# Nanobody variants against a helical face of an Alba-like protein

The surface that the binder covers is a mostly helical face of a DNA/RNA-binding protein Alba-like domain-containing protein from the TACK group. The binder is a 126-residue nanobody (VHH). All structures and outcomes described here are computed predictions, and none has been measured in an experiment.

Target sequence: MFDAKMIEKTIDYTVEKFLITNEPVMELAMNVLEVLNKIGKITIKGKDESCPATVSVANIITQNVLNGTTKTDKISLSSEISDDGRMISTIEIIITKISN

Starting design: QVQLVESGGALVQPGGSLRLSCAASGFTSSISTMRWYRQAPGKEREWVAAILFAYDFPTYEDSVKGRFTISRDDARNTVYLQMNSLKPEDTAVYYCAAISAEGRRAGGYSRSDLHWGQGTQVTVSS

Co-folded model of the target and the binder:
């Protein structure tokens, strides 16, 4: 039987954000699900053209895979200056497993 | 040490089928997911399928949905990839991958956190 074990210190993904890159959305969703399964909470962040994928990952998790057992706690919209000096949009989404 | 060994790769004609196996050994801890990737000549390694064991939830890249099926045999610590309706564009070296408990990164999971098998060649050609 394959089960997950936590042998390292729990990390607080609300502080250290999981950056959403240009990889396939379903692959990214599986990575986020592993953290949620073990820790119960994660902050995912998207920048510029990765903002739509960040929303897609959150929706896949909360509406498809863990529907009814997760929720979106917070969505934060912001901006930052990129390496080339352009102002770009950012989105941060906090996803939490629902527990009593 | 965690070891992942792929097998089942072969030369097949278009429309044919293959079943790949990924046997896991050397584990001192549980694995949470098993994943299949493939690398075609001149291309980057790309994700194909994964299964999250906690929820028995398989996922697939769009181009293989309906043709490929991932499954598992817990008794043998083995994961399978059943590949049907194979096309020339499925030609690649297929790798299985997993994150071991010892290799987990604090900042999240990426492809650099994966343990990889050695790969098995699948060739779809007339």
């Amino acid at each position: 039987m394959f089960d997950a074990k936590m042998i390292e210190k729990t990390i607080d993904y609300t502080v250290e954000k999981f950056l959403i890159t240009n990889e396939p959305v379903m692959e990214l969703a599986m990575n986020v699900l592993e953290v949620l399964n073990k820790i119960g909470k994660i902050t995912i962040k998207g920048k510029d053209e990765s903002c739509p994928a960040t929303v897609s990952v959150a929706n896949i998790i909360t509406q498809n895979v863990l529907n009814g057992t997760t929720k979106t706690d917070k969505i934060s919209l912001s901006s930052e200056i990129s390496d080339d000096g352009r102002m770009i949009s950012t989105i941060e989404i906090i996803i939490t497993k629902i527990s009593n | 040490q965690v070891q992942l060994v792929e097998s089942g790769g072969a030369l097949v004609q278009p429309g044919g089928s293959l079943r790949l196996s990924c046997a896991a050994s050397g584990f001192t801890s549980s694995i949470s997911t098993m994943r299949w990737y493939r690398q075609a000549p001149g291309k980057e390694r790309e994700w194909v399928a994964a299964i999250l064991f906690a929820y028995d939830f398989p996922t697939y890249e769009d181009s293989v949905k309906g043709r490929f099926t991932i499954s598992r045999d817990d008794a043998r610590n083995t994961v399978y990839l059943q590949m049907n309706s194979l096309k020339p564009e499925d030609t690649a070296v297929y790798y299985c991958a997993a994150i071991s408990a010892e290799g987990r990164r604090a900042g999240g999971y990426s492809r650099s956190d994966l343990h990889w098998g050695q790969g098995t060649q699948v060739t779809v050609s007339s």

Numbering is sequential along each chain and follows no antibody scheme. The target's helical stretch from Met26 to Ile39 mixes nonpolar side chains (Met30, Leu33, Val35) with polar and charged ones (Glu27, Asn31, Glu34, Asn37, Lys38). The nanobody meets it with all three CDR loops and part of the framework. Each design is built from and compared with the working design, meaning the best one so far.

## CDR1 and CDR2 along the target helix

The T33S+I51F+A54N variant looks, in the prediction, like a better binder than the starting design. In CDR1, Thr33 rests against the target's Glu34, whereas the smaller Ser33 hydrogen-bonds to it. In CDR2, Asn54 lies against the target's Asn37, which Ala54 only grazes, and Phe51 makes no consistent contact. The pose shifts, and the binder's Tyr55 moves its hydrogen bond from the target's Asn37 to the backbone of Leu33. The serine's new bond is a plausible contributor, although this design cannot apportion the gain. All three mutations are carried forward.

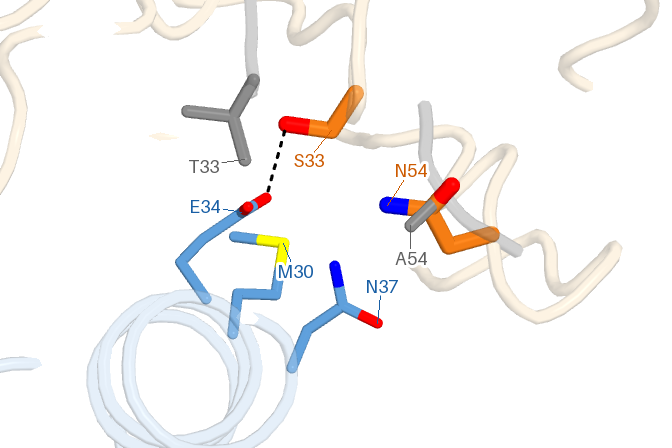
T33S and A54N are shown beside the target's Met30, Glu34 and Asn37, with old side chains in gray, new ones in orange and target residues in blue. Only one of the repeated predictions is pictured each time, with dashes for its possible hydrogen bonds; the description keeps to bonds found in a majority of the models.

The main point about S33R+Y55M is that it greatly weakens the predicted interaction. The variant cannot be placed reliably on the target, so only the earlier contacts offer guidance. Arginine is far bulkier than the serine that bonds to the target's Glu34. Methionine lacks both the hydroxyl of Tyr55 and the ring that covers the target's Leu33, Asn37, Val65 and Leu66. Either change could be responsible, and neither is kept.

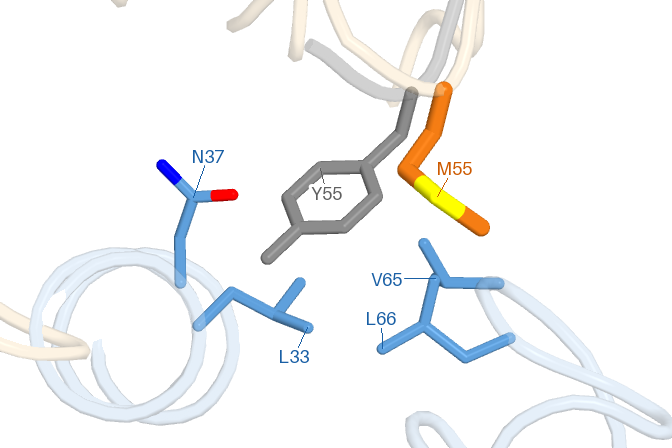
Y55M is laid onto the earlier design's pose, near the target's Leu33, Asn37, Val65 and Leu66.

## CDR residues around target Asn31 and Glu34

The N54A+Y109S variant's predicted engagement with the target intensifies. In CDR3, Tyr109 lies across the target's Asn31, Glu34, Val35 and Lys38, while Ser109 instead hydrogen-bonds to Glu23 in a target loop. The restored Ala54 keeps contact with the target's Asn37. As the pose shifts, the binder's Ser32, Leu52 and Arg104 gain contacts with the helix, so the benefit may lie in the overall seating of the nanobody. This becomes the working design.

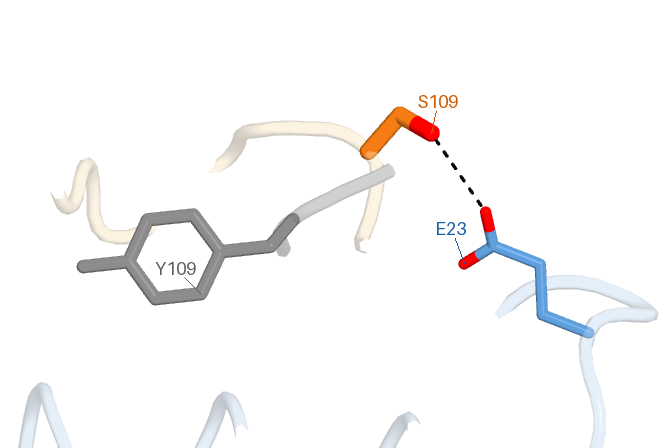
Y109S is shown near the target's Glu23, with the old binder laid onto the new pose.

R35K+F53H is expected to weaken binding severely. No dependable bound arrangement emerges. In the working design, Arg35 of CDR1 touches the target's Met30, hydrogen-bonds to Asn31 and forms a salt bridge with Glu34, while Phe53 of CDR2 leans on the target's Phe2. Lysine offers fewer hydrogen-bonding directions than arginine, and histidine is more polar than phenylalanine, so both sites may suffer. The pair is discarded.

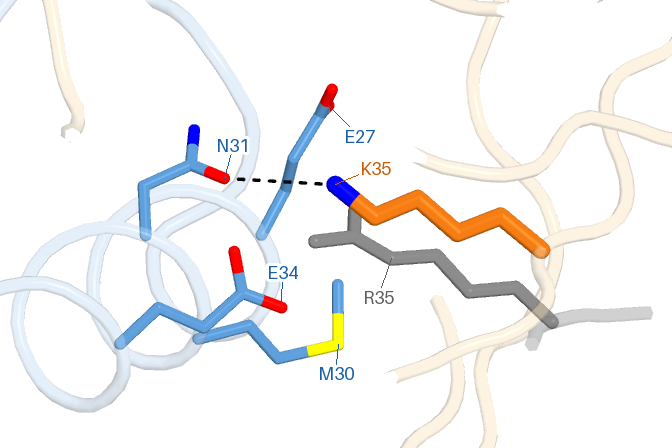
R35K is shown with the target's Glu27, Met30, Asn31 and Glu34.

Computationally, the binder carrying S30K+R35L binds far less favorably than the working design. It too lacks a reliable pose. Leucine can supply neither the charge nor the hydrogen bond of Arg35, and lysine replaces a small CDR1 serine that bonds to the target's Asp3. Arg35 is lost in both this design and the last, which casts suspicion on its removal without isolating it. The working design stays.

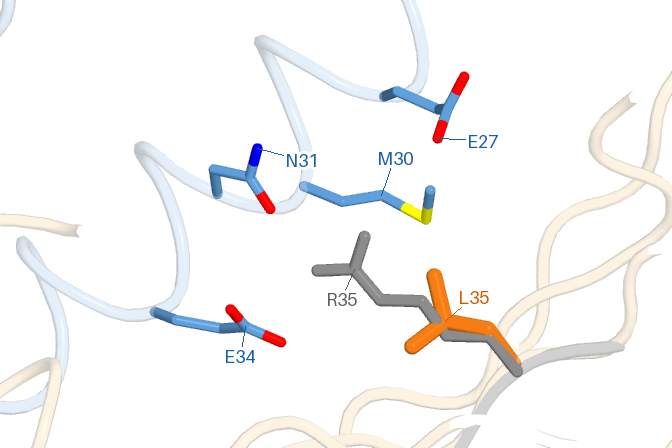
R35L is laid onto the earlier design's pose, beside the target's Glu27, Met30, Asn31 and Glu34.

## CDR3 near target Lys38, with sites in CDR1 and CDR2

R104I, within CDR3, favors binding in the model. Arg104 forms a salt bridge with the target's Glu34 and a hydrogen bond with Asn31. Ile104 gives up both, nestles against the target's Glu34, Val35 and Lys38, and retains the backbone hydrogen bond to Lys38. The backbone of the binder's Gly107 also gains a bond to the target's Glu16. Valine and the aliphatic stems of its charged neighbors apparently form a patch that suits a compact nonpolar side chain. Ile104 is carried forward.

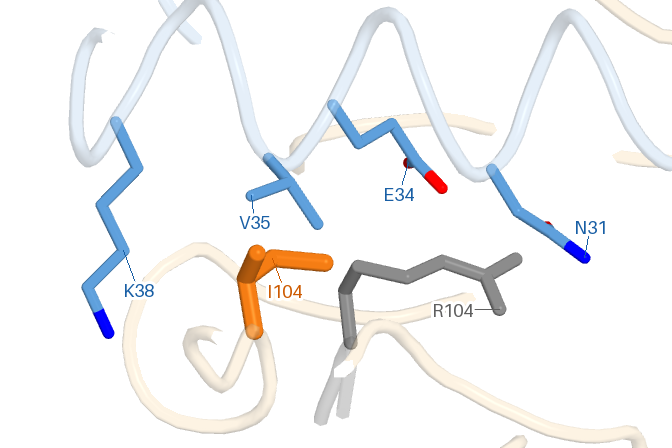
R104I is shown against the target's Asn31, Glu34, Val35 and Lys38.

The L52Y+A106S variant is modelled as a much worse binder than the working design. Its position on the target is uncertain. Leu52 in CDR2 fits among the target's Met30, Leu33 and Glu34, where a tyrosine ring may be too large. Serine adds polarity where Ala106 of CDR3 meets the target's Glu16. The two effects cannot be separated, and both mutations are dropped.

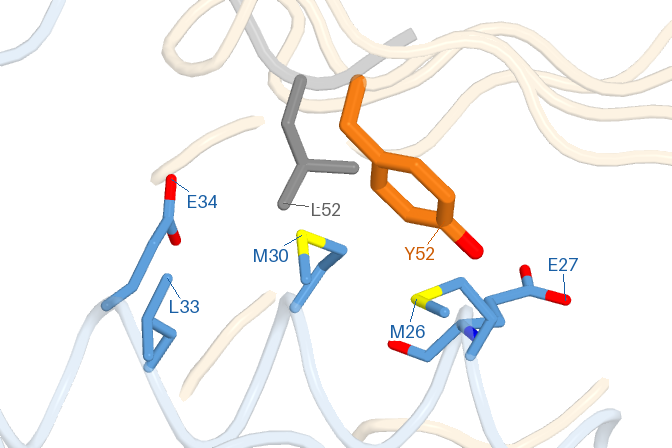
L52Y is shown among the target's Met26, Glu27, Met30, Leu33 and Glu34.

The key result for S29M+I104Q is a sharply weaker predicted interaction. There is no trustworthy pose to inspect. Ser29 in CDR1 has no stable target contact to lose, whereas glutamine puts a polar amide where Ile104 meets the target's Val35 and its neighbors. That makes I104Q the likelier cause, though the larger Met29 could also interfere. Neither is retained.

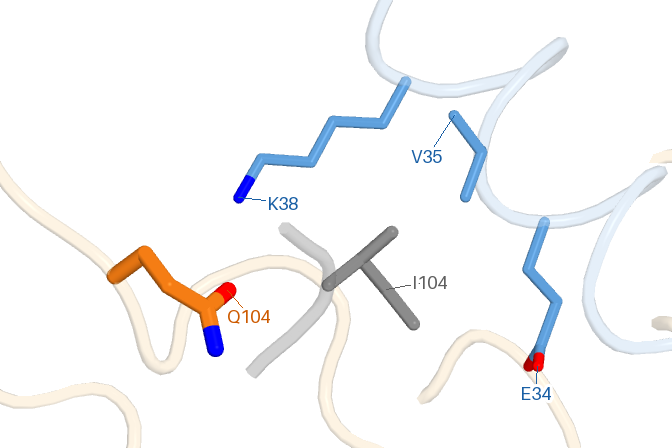
I104Q is laid onto the earlier design's pose, next to the target's Glu34, Val35 and Lys38.

The E102D variant's modelled engagement with the target remains about steady. Both acidic side chains only brush the target's Lys38, so shortening this CDR3 residue probably matters little. Nearby, the binder's Arg105 gains a salt bridge to the target's Glu16 as Ala106 loses contact with it. The working design keeps Glu102.

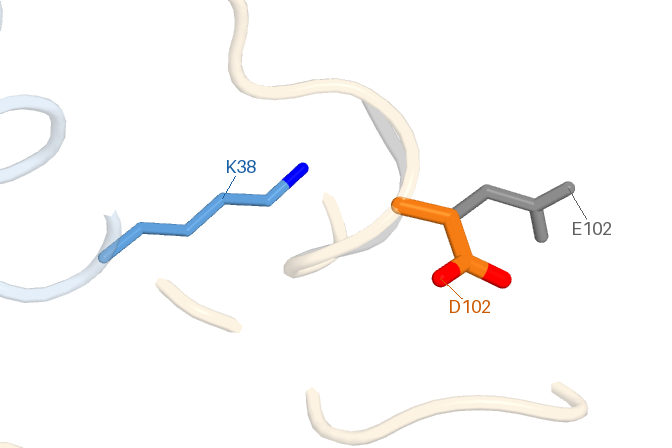
E102D is shown beside the target's Lys38.

## The helix face from target Met26 to Lys38

T59Y+S109F is expected to improve binding. Both mutations replace a small residue that scarcely reaches the target with an aromatic one. Tyr59 in CDR2 spreads over the target's Met26, Met30 and Leu33, a nonpolar surface well suited to a ring. Phe109 in CDR3 covers the target's Asn31, Glu34 and Val35, and its backbone hydrogen-bonds to Asn31. The added packing seems to outweigh contacts lost by the binder's Arg35, Tyr55 and Phe57, although each ring's share is unknown. Both enter the working design.

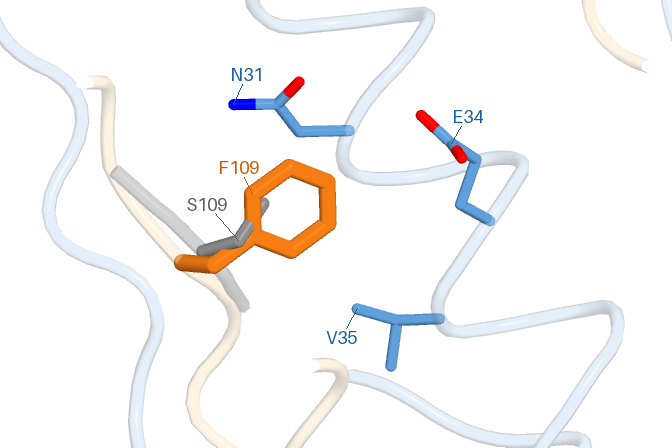
S109F is shown over the target's Asn31, Glu34 and Val35.

In the computation, the binder carrying S32H+A54V+A101P binds less favorably than the working design. Ser32 in CDR1 hydrogen-bonds to the target's Glu34, while His32 only skims the surface. Val54 preserves the CDR2 contact with the target's Asn37, and Pro101 preserves a CDR3 backbone bond to Lys38. The binder's Tyr59 also loses contact with the target's Leu33. The missing serine bond is the most visible explanation, but it is not tested alone. All three are set aside.

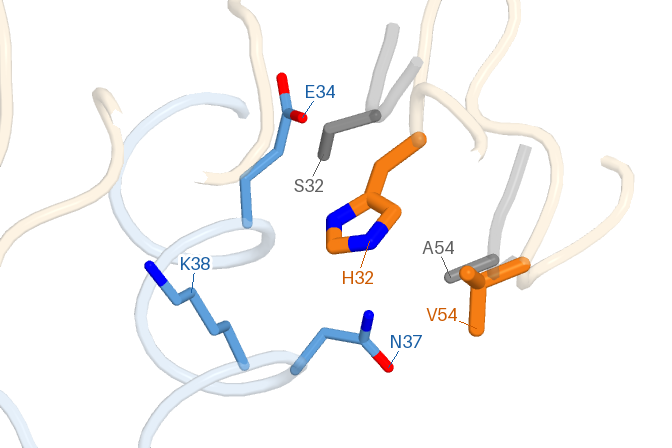
A54V and S32H are shown with the target's Glu34, Asn37 and Lys38.

## CDR1 at target Glu34

R35K alone, within CDR1, strongly disfavors predicted binding. Like arginine, Lys35 hydrogen-bonds to the target's Asn31 and pairs with Glu34, so the local contacts do not explain the loss. However, the pose shifts, and the binder's Ala101 and Ile104 both lose their backbone bonds to the target's Lys38. The shorter lysine may reach its partners only at a cost to the fit of CDR3. Arg35 stays.

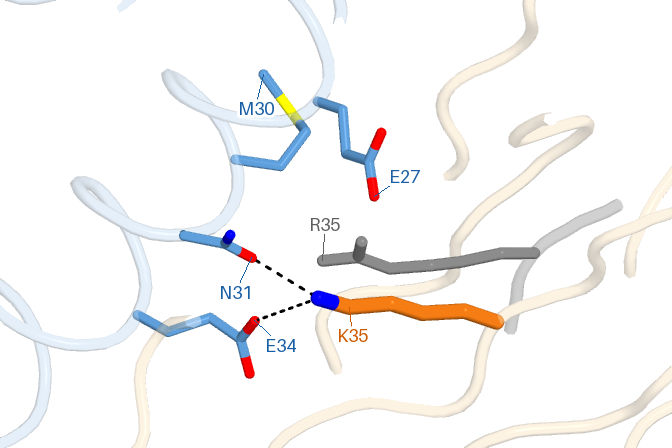
R35K is shown facing the target's Glu27, Met30, Asn31 and Glu34.

The S33T variant looks, by prediction, like a far worse binder than the working design. Ser33 bonds to the target's Glu34 through both backbone and side chain, whereas Thr33 merely rests against it. Threonine also has a hydroxyl, so its extra methyl group probably obstructs the required geometry. This supports a role for T33S in the first design's gain, and Ser33 is retained.

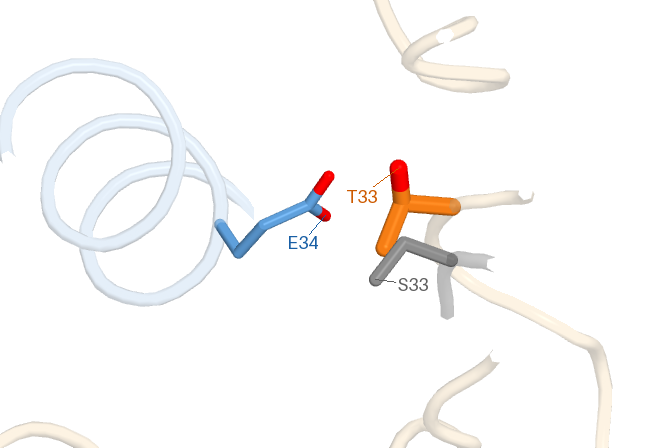
S33T is shown next to the target's Glu34.

## CDR3 around target Val35, and CDR2 at target Leu33

The finding for F109Q is that it weakens the modelled interaction. Gln109 hydrogen-bonds to the target's Glu34 and the backbone of Asn31, but it loses the ring's packing against Glu34 and Val35. Contacts gained by the binder's Arg35, Tyr55 and Phe57 do not compensate. Nonpolar coverage appears to be worth more here than the added hydrogen bonding, and Phe109 remains.

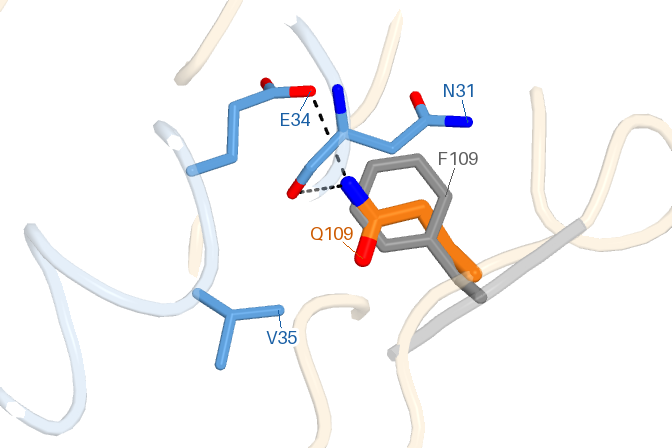
F109Q is shown with the target's Asn31, Glu34 and Val35.

The Y55L+I104Y variant's predicted engagement with the target fades markedly. Leu55 still touches the target's Leu33 and Asn37, but it no longer reaches Leu66 or bonds to the Leu33 backbone. Tyr104 gains a hydrogen bond to the target's Glu34 while losing contact with Val35. The pose shifts, and both CDR3 backbone bonds to the target's Lys38 disappear, as they do with R35K. Either mutation may drive the decline, and neither is kept.

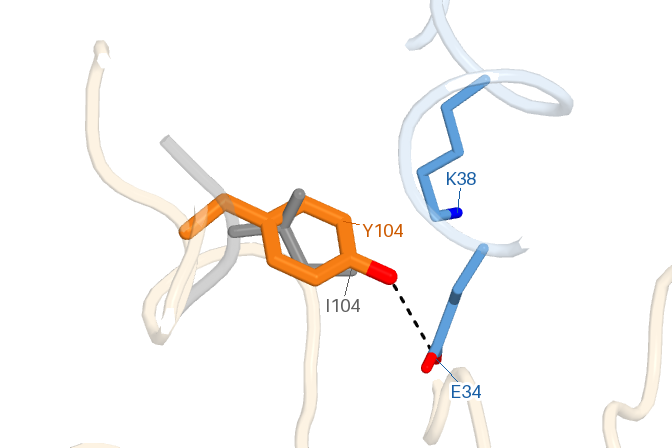
I104Y is shown near the target's Glu34 and Lys38, with the old binder laid onto the new pose.

R105F+F109W is expected to weaken binding. Whether arginine or phenylalanine, CDR3 residue 105 makes only glancing contact with the target's Val35 and Ile39. Trp109 still covers the target's Asn31 and Val35, but lacks the Glu34 contact and the backbone bond to Asn31. The larger ring may fit less well, although removing the charge at 105 could also matter. The working design is unchanged.

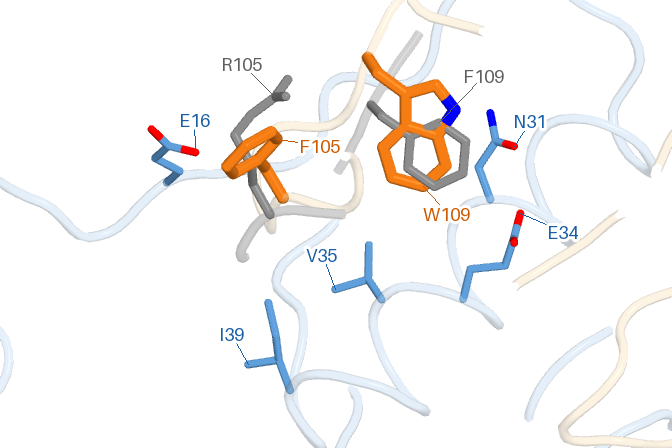
F109W and R105F are shown with the target's Glu16, Asn31, Glu34, Val35 and Ile39.

## The interface as a whole

The best design overall is the one produced by T59Y+S109F. It differs from the start by T33S+I51F+T59Y+R104I+Y109F and is predicted to bind far better, with a confidently modelled interface.

Final design: QVQLVESGGALVQPGGSLRLSCAASGFTSSISSMRWYRQAPGKEREWVAAFLFAYDFPYYEDSVKGRFTISRDDARNTVYLQMNSLKPEDTAVYYCAAISAEGIRAGGFSRSDLHWGQGTQVTVSS

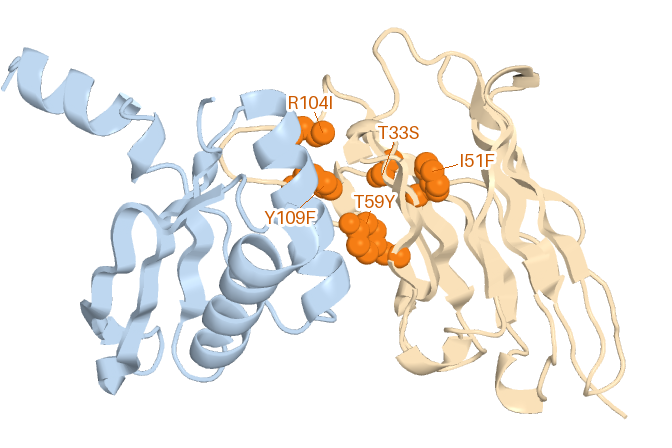
The whole final complex is shown with the target in pale blue, the binder in pale orange and the side chains that differ from the start as orange spheres.

The predictions favor a precise polar center surrounded by nonpolar packing. At the center, the binder's Ser32, Ser33 and Arg35 converge on the target's Glu34, with Arg35 also bonding to Asn31. In CDR3, the favored side chains are a compact hydrophobic one at 104 and phenylalanine at 109, both against the target's Val35, while the backbone at 101 and 104 holds the target's Lys38. The binder's Trp47, Ala50, Leu52, Tyr55 and Tyr59 cover the target's nonpolar Met26, Met30, Leu33 and Leu66. The binder's Tyr37 and Arg111, which are never varied, provide polar partners for the target's Glu27.

The predictions argue against even conservative replacements at the center, namely threonine at 33 or lysine at 35, and against trading packing at 104 or 109 for polar bonds. Bulkier residues at 32, 52, 104 and 109, and the loss of tyrosine at 55, also appear unfavorable, though that evidence comes only from combined mutations.